Biochemist: The target is an acylphosphatase from an Armatimonadota bacterium, possibly one domain of the protein. The binder is an 82-residue minibinder.

Target sequence: MSSIIYRATIVVIGRVQGVGFRYWTVAEVHALRLPVTGTVRNQADGSVEVVAESADRSAIEQLLARLATGPGLARVDAVHPIYESSVERRYTDFKVSF

Starting binder: MDDKEIIFLFEISKKKLKYMSDKELDIVLELLSFMGDRSEDKEVREKEKEFLEAFIKNVNNEDLKKEARENLEIIKEKLKAQ

Backbone model:
């Protein structure tokens, strides 16, 4: 028996690099006690990529809603998720990737 | 982390900027921006402003300087609104 694991690959567009976005994202996952694993990293095009995996799709939706806000120095222009279901879990924690 | 610890981080990091690699500078800029954002204290914002000014003056990487300049403008607006 295995739970269905959902994955969202989320691209955050705006003034989102150098503003604490990556560390803020990790802090939000912890503060909200979301059962989400994954990673957050800067992309070469200036966007931030968040990969979020969970058996609880609503936890991913909660994280997605927070990403639309970002930390105080950020300006989030767009949040583009791509969802997958029935994936093999890839991550064991949620952390910044460099 | 309390406001005094955040202020200390801004102050010590400011002194170390010219010894840091681009990777270290990227990490420091993002981490301290995160730490500053967690505080509503005016002195924390003033120290963040001073850190960003030193960053722009001492750092040669143009992409990082651009990010620091943009952050600085926002911090200035926040201080003006207080």
């Amino acid at each position: 028996m295995s739970s269905i694991i959902y994955r969202a690959t989320i691209v955050v567009i705006g003034r989102v690099q150098g503003v604490g976005f990556r560390y803020w994202t990790v802090a939000e996952v912890h503060a909200l006690r979301l059962p989400v694993t994954g990673t957050v990293r800067n992309q070469a095009d200036g966007s931030v990529e968040v990969v979020a995996e969970s058996a609880d799709r609503s936890a991913i939706e909660q994280l997605l809603a927070r990403l639309a806000t970002g930390p105080g120095l950020a300006r989030v222009d767009a949040v583009h998720p791509i969802y997958e279901s029935s994936v093999e879990r890839r991550y064991t924690d949620f952390k910044v990737s460099f | 982390m309390d406001d005094k610890e955040i202020i200390f981080l801004f102050e010590i990091s400011k002194k170390k900027l010219k010894y840091m690699s681009d990777k270290e500078l990227d990490i420091v800029l993002e981490l301290l921006s995160f730490m500053g954002d967690r505080s509503e204290d005016k002195e924390v914002r003033e120290k963040e402003k001073e850190f960003l000014e030193a960053f722009i003056k001492n750092v040669n990487n143009e992409d990082l300087k651009k990010e620091a300049r943009e952050n600085l403008e926002i911090i200035k607006e926040k201080l003006k609104a207080q």

Where do they meet?

Structural biologist: The binder's second and fourth helices face the target's Gln17–Gly20 loop, the helix beginning at Phe21, and nearby residues including Arg15, Leu73 and Phe98. All the structures and binding outcomes here are computed, not measured.

Biochemist: Every substitution is in the binder, and each variant is built on and compared with the current lead, initially the starting design. Phe34 rests against the target's Tyr23, Trp24 and Ala27. Will predicted binding be weaker after changing phenylalanine 34 to leucine?

Structural biologist: Yes, far weaker, and no reliable bound arrangement emerges. Leucine is hydrophobic too, but probably cannot replace a broad, flat ring against this aromatic patch. Phe34 stays.

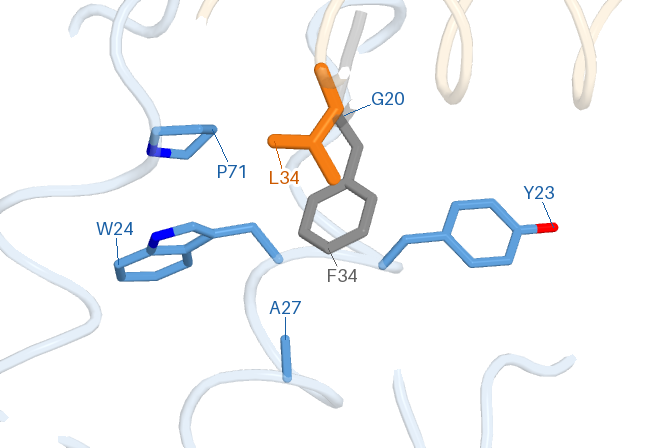
Phenylalanine 34 to leucine near the target's Tyr23, Trp24 and Ala27, with the old side chain gray, the new one orange and target residues blue. The close-ups each come from a single predicted structure, whose polar contacts are dashed; the discussion ignores those that don't recur across predictions.

Biochemist: Glu30 forms a salt bridge with the target's Arg22 and hydrogen bonds to the backbone of Gly18, Phe21 and Arg22. True or false: glutamate 30 to aspartate strengthens predicted binding.

Structural biologist: True, it improves, and this becomes the current lead. Asp30 keeps the salt bridge and bonds to the target's backbone at Val19, Gly20 and Phe21. Backbone NH groups at the start of a helix welcome a negative charge, and the shorter side chain may seat it better. The binder's Asp26 also gains a hydrogen bond to the target's Asn42.

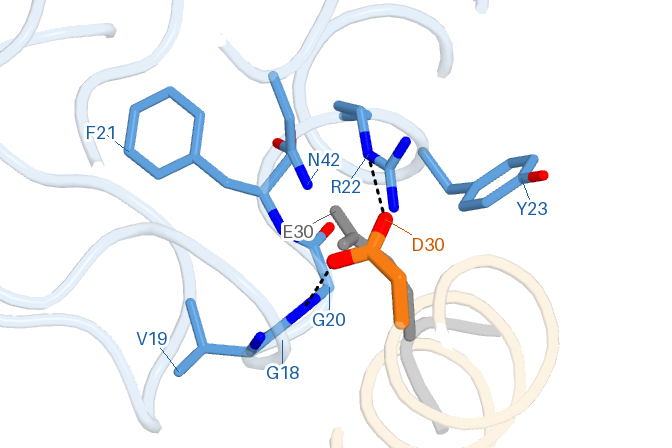
Glutamate 30 to aspartate beside the target's Gly18 through Tyr23.

Biochemist: Glu67 lies against the target's Gln17, while Lys78 has no lasting contact. Is predicted binding preserved with glutamate 67 to glutamine and lysine 78 to arginine?

Structural biologist: Preserved and improved, so both carry forward. Gln67 hydrogen bonds to the target's Gln17, and Arg78 to the backbone of its Gly72. Either new bond could contribute.

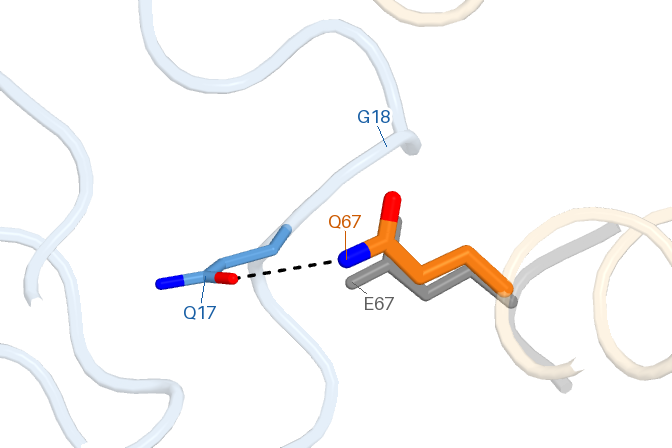
Glutamate 67 to glutamine by the target's Gln17 and Gly18.

Biochemist: Now take serine 21 to asparagine, methionine 35 to leucine, aspartate 63 to lysine and glutamine 67 to aspartate. Of the old residues, only Gln67 steadily engages the target, at Gln17 and Gly18. Is the target expected to be held less tightly?

Structural biologist: No, more tightly, and all four enter the current lead. Asp67 only grazes the target, Asn21 and Leu35 make no steady contact, and Lys63 now hydrogen bonds to the target's Gln17. The long lysine may take over that job, but the credit cannot be divided.

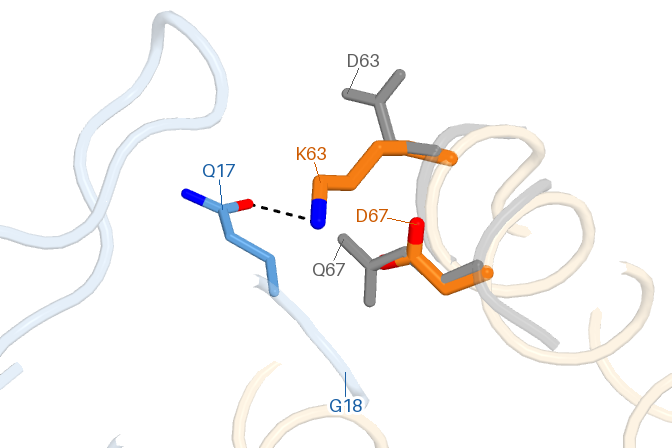
Glutamine 67 to aspartate and aspartate 63 to lysine near the target's Gln17 and Gly18.

Biochemist: Leu31 leans on the target's Tyr23. True or false: leucine 31 to phenylalanine tightens modelled binding.

Structural biologist: False; it is essentially unchanged, so Leu31 remains. Phe31 meets the same tyrosine, and the ring apparently adds little to what leucine supplies.

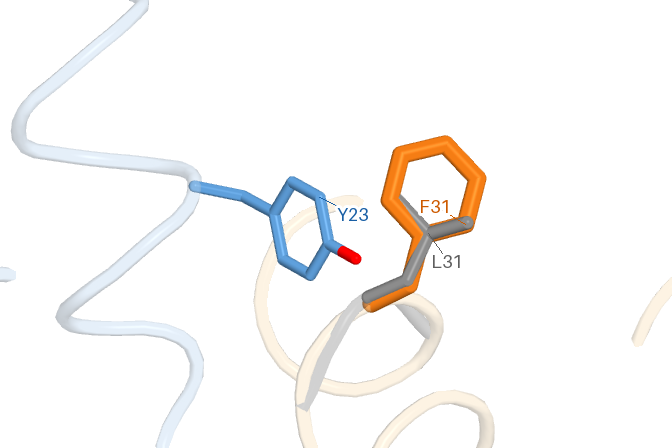
Leucine 31 to phenylalanine beside the target's Tyr23.

Biochemist: Asp37 hydrogen bonds to the backbone of the target's Gly72. Does predicted binding hold up after aspartate 37 to valine?

Structural biologist: No, it is reduced, and the variant is dropped. Val37 touches the target's Leu73 but cannot make that bond. Its branched side chain may also suit the binder's helix, or this spot, poorly.

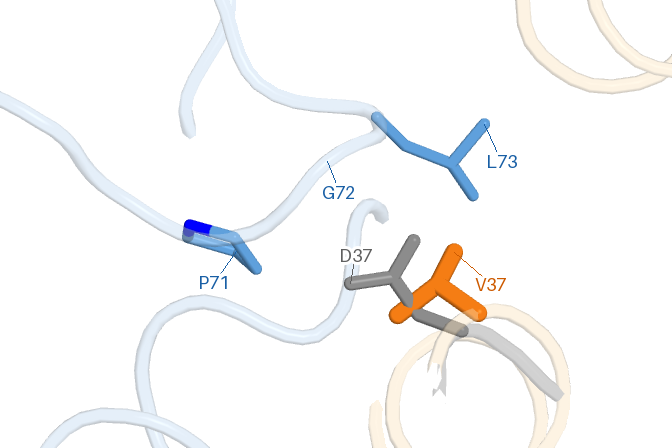
Aspartate 37 to valine near the target's Pro71, Gly72 and Leu73.

Biochemist: Consider aspartate 37 to glycine, at that same Gly72 contact, with aspartate 67 to glutamine, where the aspartate just brushes the target's Arg15, Gln17 and Gly18. Will modelled binding be looser?

Structural biologist: No, about equally tight, and the current lead stands. Gly37 has no stable contact, while Gln67 settles against the target's Gln17. Either glutamine compensates, or the Gly72 bond matters little and valine's problem is its shape.

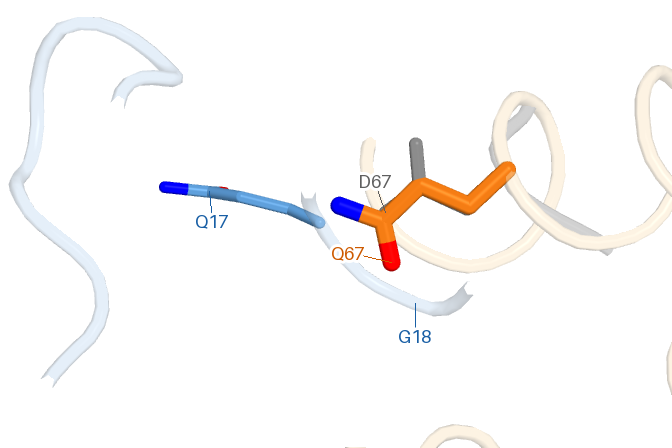
Aspartate 67 to glutamine by the target's Gln17 and Gly18.

Biochemist: Leu29 sits against the target's Gly18. True or false: leucine 29 to arginine improves predicted binding.

Structural biologist: False; it gets weaker, so leucine stays. Arg29 still touches Gly18, but the binder's Asp26 loses the target's Asn42, and Asp30 trades a backbone bond at Phe21 for one at Gly18. A positive charge so near these aspartates may disturb them.

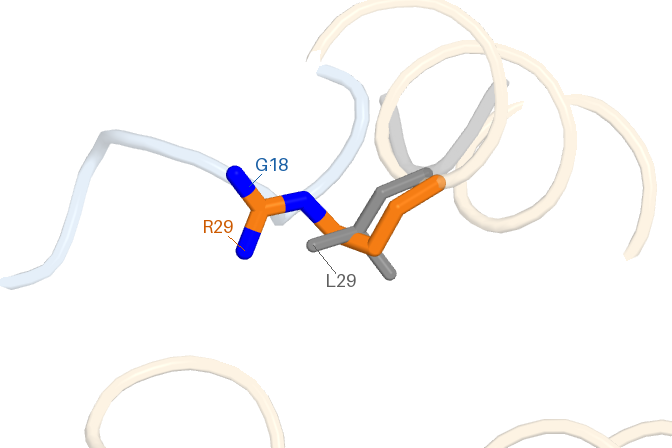
Leucine 29 to arginine beside the target's Gly18.

Biochemist: Leu31 contacts the target's Tyr23, and Lys63 bonds to its Gln17. Is computed binding maintained with leucine 31 to alanine and lysine 63 to phenylalanine?

Structural biologist: No, it falls, and neither is kept. Ala31 still reaches the tyrosine but offers less surface, and Phe63 has no steady partner. Thinner packing, the missing bond or both could be responsible.

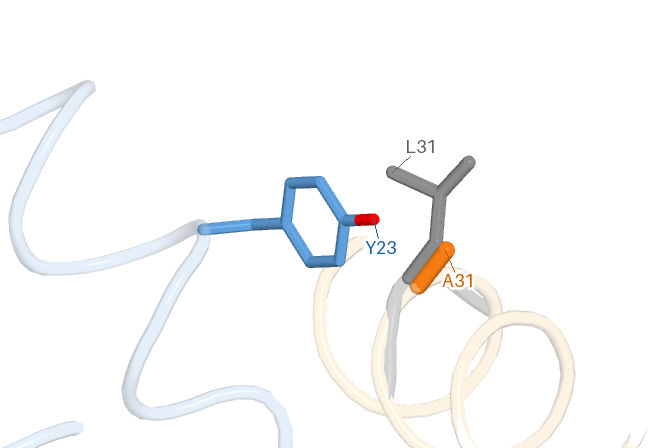
Leucine 31 to alanine beside the target's Tyr23.

Biochemist: Ser33 bonds to the target's Gly18 backbone and touches Val19; Lys66 has no persistent contact. Will predicted binding weaken after serine 33 to alanine and lysine 66 to glutamine?

Structural biologist: No, it stays level, leaving the current lead in place. Ala33 keeps the Val19 contact and Gln66 remains disengaged, suggesting that serine's hydrogen bond is dispensable.

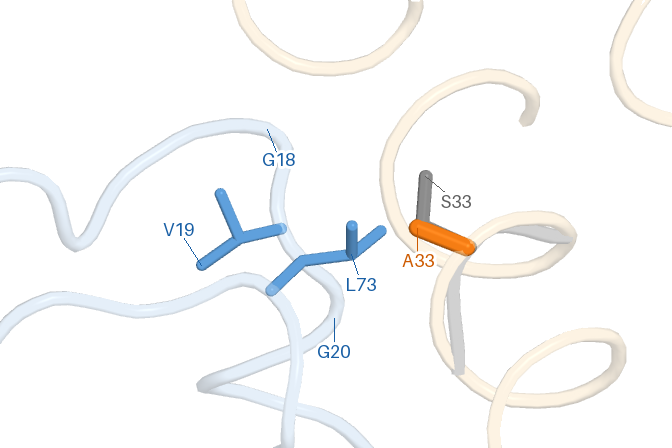
Serine 33 to alanine near the target's Gly18, Val19, Gly20 and Leu73.

Biochemist: Asp30 engages the target's Arg22 and nearby backbone, Phe34 covers its aromatic patch, Ile75 skims Leu73, and Arg78 bonds to Gly72. True or false: aspartate 30 to serine, phenylalanine 34 to serine, isoleucine 75 to leucine and arginine 78 to glutamate together strengthen predicted binding.

Structural biologist: False; it becomes far weaker, with no dependable placement on the target, and the variant is discarded. Losing both the carboxylate and the ring is a plausible cause, though no substitution is isolated.

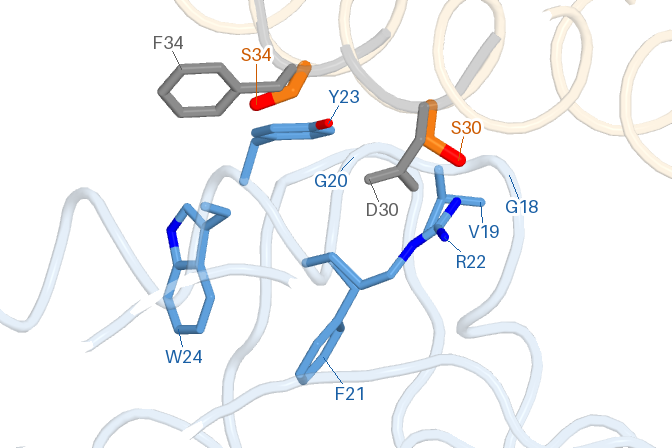
Aspartate 30 to serine and phenylalanine 34 to serine near the target's Gly18 through Trp24, with the variant superimposed on the earlier design's pose.

Biochemist: Lys23 touches the target's Phe98, Asp26 pairs with Arg22 and Asn42, Asp67 makes only glancing contacts, and Glu70 forms a salt bridge with Arg15. Is modelled binding preserved with lysine 23 to glutamate, aspartate 26 to threonine, aspartate 67 to serine and glutamate 70 to serine?

Structural biologist: No, it is reduced, so none is adopted. Glu23 leaves the target's Phe98, Thr26 and Ser67 make only faint contact, and Ser70 touches Arg15 without a salt bridge. Removing acidic partners from both target arginines probably contributes.

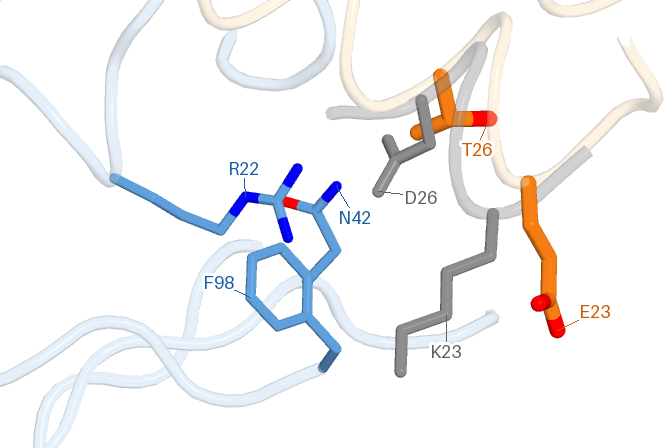
Aspartate 26 to threonine and lysine 23 to glutamate near the target's Arg22, Asn42 and Phe98.

Biochemist: What about aspartate 26 to asparagine with arginine 78 to threonine? The old residues engage the target's Arg22 and Asn42, and its Gly72, respectively. Is a looser hold predicted?

Structural biologist: Yes, looser, and the current lead remains. Asn26 hydrogen bonds to the target's Arg22 but lacks the charge and loses Asn42, while Thr78 makes no lasting contact. Either could account for the decline.

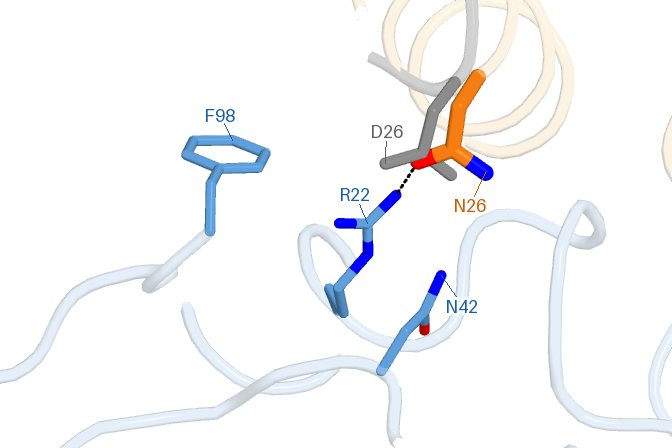
Aspartate 26 to asparagine near the target's Arg22, Asn42 and Phe98.

Biochemist: True or false: aspartate 26 to leucine alone, at that same Arg22 and Asn42 contact, strengthens computed binding.

Structural biologist: False; it weakens, so aspartate stays. Leu26 only brushes the target's Gln17, Gly18 and Asn42, and the binder's Asp30 loses its packing against Gly20 and Arg22. This isolates position 26 and suggests that its carboxylate both pairs with the arginine and helps position the binder.

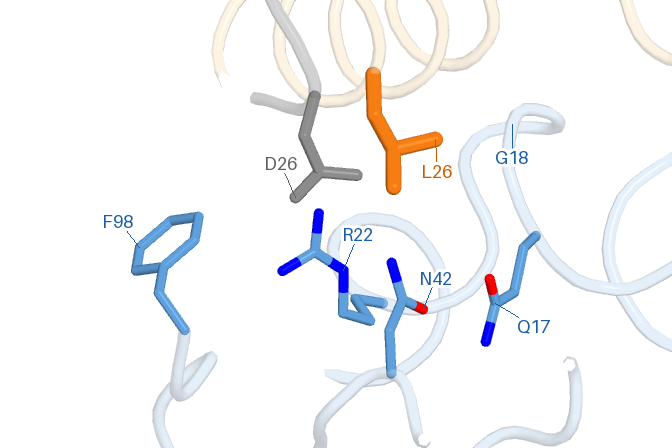
Aspartate 26 to leucine among the target's Gln17, Gly18, Arg22 and Asn42.

Biochemist: Alongside Asp26 and its salt bridge, Arg38 lightly touches the target's Ala27. Does predicted binding survive aspartate 26 to methionine with arginine 38 to glutamate?

Structural biologist: It is reduced, and both are set aside. Met26 skims its target neighbours without a salt bridge, and Glu38 has no steady contact. That fits a preference for charge at 26, although Glu38 may share the blame.

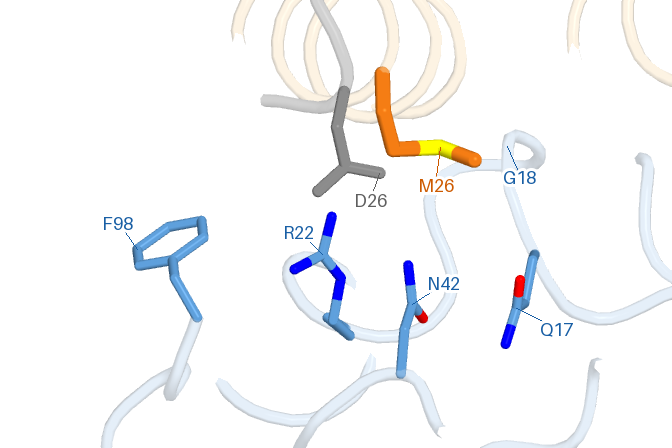
Aspartate 26 to methionine among the target's Gln17, Gly18, Arg22 and Asn42.

Biochemist: The binder's Lys23 rests on the target's Phe98. Will predicted binding be less tight after lysine 23 to tyrosine?

Structural biologist: No, about equally tight, so lysine is retained. The new tyrosine also lies against Phe98, where a ring seems no better than lysine's hydrocarbon stem.

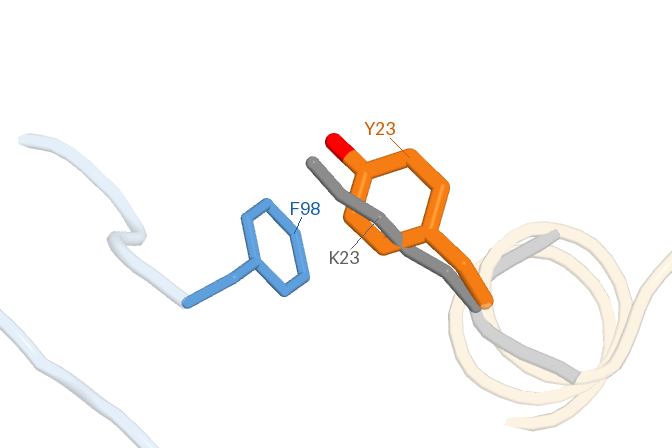
Lysine 23 to tyrosine beside the target's Phe98.

Biochemist: Return to Ser33, against the target's Gly18 and Val19. True or false: serine 33 to leucine improves modelled binding.

Structural biologist: False; it is essentially unchanged, and serine remains. Leu33 gives up the hydrogen bond and touches the target's Leu73 as well as Val19. Together with the alanine result, this suggests a tolerant position.

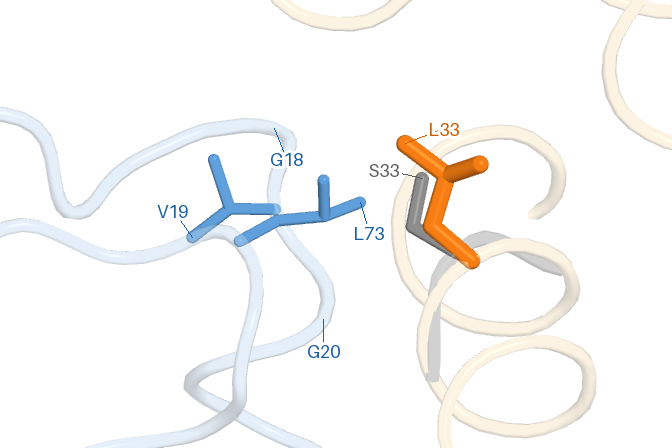
Serine 33 to leucine near the target's Gly18, Val19 and Leu73.

Biochemist: Phe34 contacts the target's Gly20, Tyr23, Trp24 and Ala27, while Asn71 hydrogen bonds to Arg15 and the Gly18 backbone. Is predicted binding preserved with phenylalanine 34 to tyrosine and asparagine 71 to glycine?

Structural biologist: No, it is greatly reduced, and neither is kept. Tyr34 has the same neighbours, but Gly71 loses its bonds, and the binder's Glu70 loses its salt bridge to the target's Arg15. Glycine may also loosen the helix, or tyrosine's hydroxyl may fit badly; this variant cannot distinguish them.

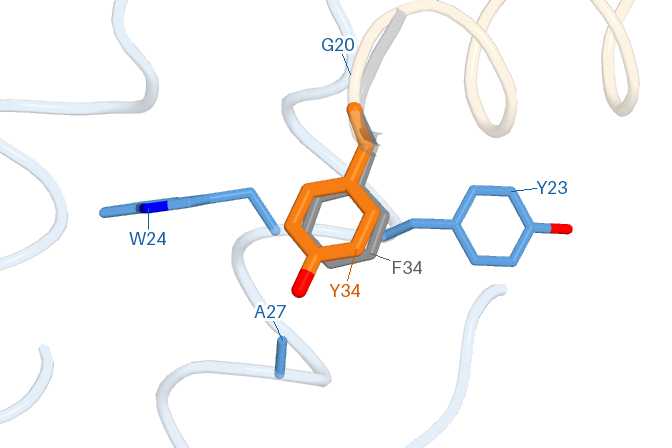
Phenylalanine 34 to tyrosine against the target's Gly20, Tyr23, Trp24 and Ala27.

Biochemist: Which design comes out best overall?

Structural biologist: The one carrying serine 21 to asparagine, glutamate 30 to aspartate, methionine 35 to leucine, aspartate 63 to lysine, glutamate 67 to aspartate and lysine 78 to arginine. It is predicted to bind far better than the start, with a confidently modelled interface.

Final binder: MDDKEIIFLFEISKKKLKYMNDKELDIVLDLLSFLGDRSEDKEVREKEKEFLEAFIKNVNNEKLKKDARENLEIIKERLKAQ

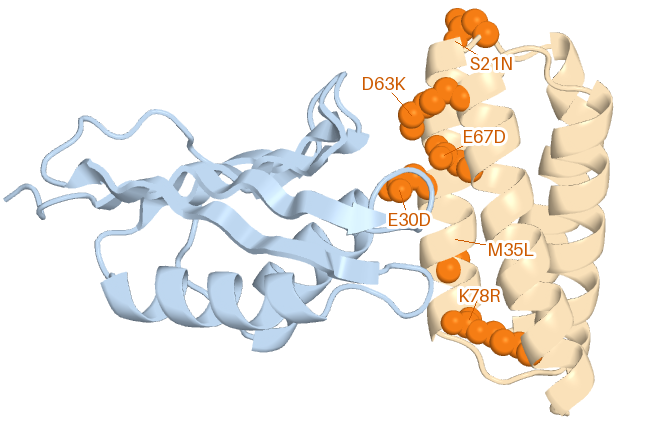
The final complex, with the target pale blue, the binder pale orange and side chains that differ from the start as orange spheres.

Biochemist: So what does this target want from a binder?

Structural biologist: The predictions favor a short acidic side chain at binder position 30, nestled against the target's Val19–Arg22 backbone, another aspartate at 26 for Arg22 and Asn42, and phenylalanine at 34 against Tyr23 and Trp24. Less certainly, since they change only alongside other residues, they favor Glu70 and Asn71 facing the target's Arg15, Lys63 reaching Gln17, and Arg78 reaching Gly72.

Binder position 33 tolerates small or hydrophobic side chains, 31 accepts leucine or phenylalanine, and 23 lysine or tyrosine. The predictions argue against removing the charge at 26, losing the ring at 34, or placing arginine at 29 or valine at 37.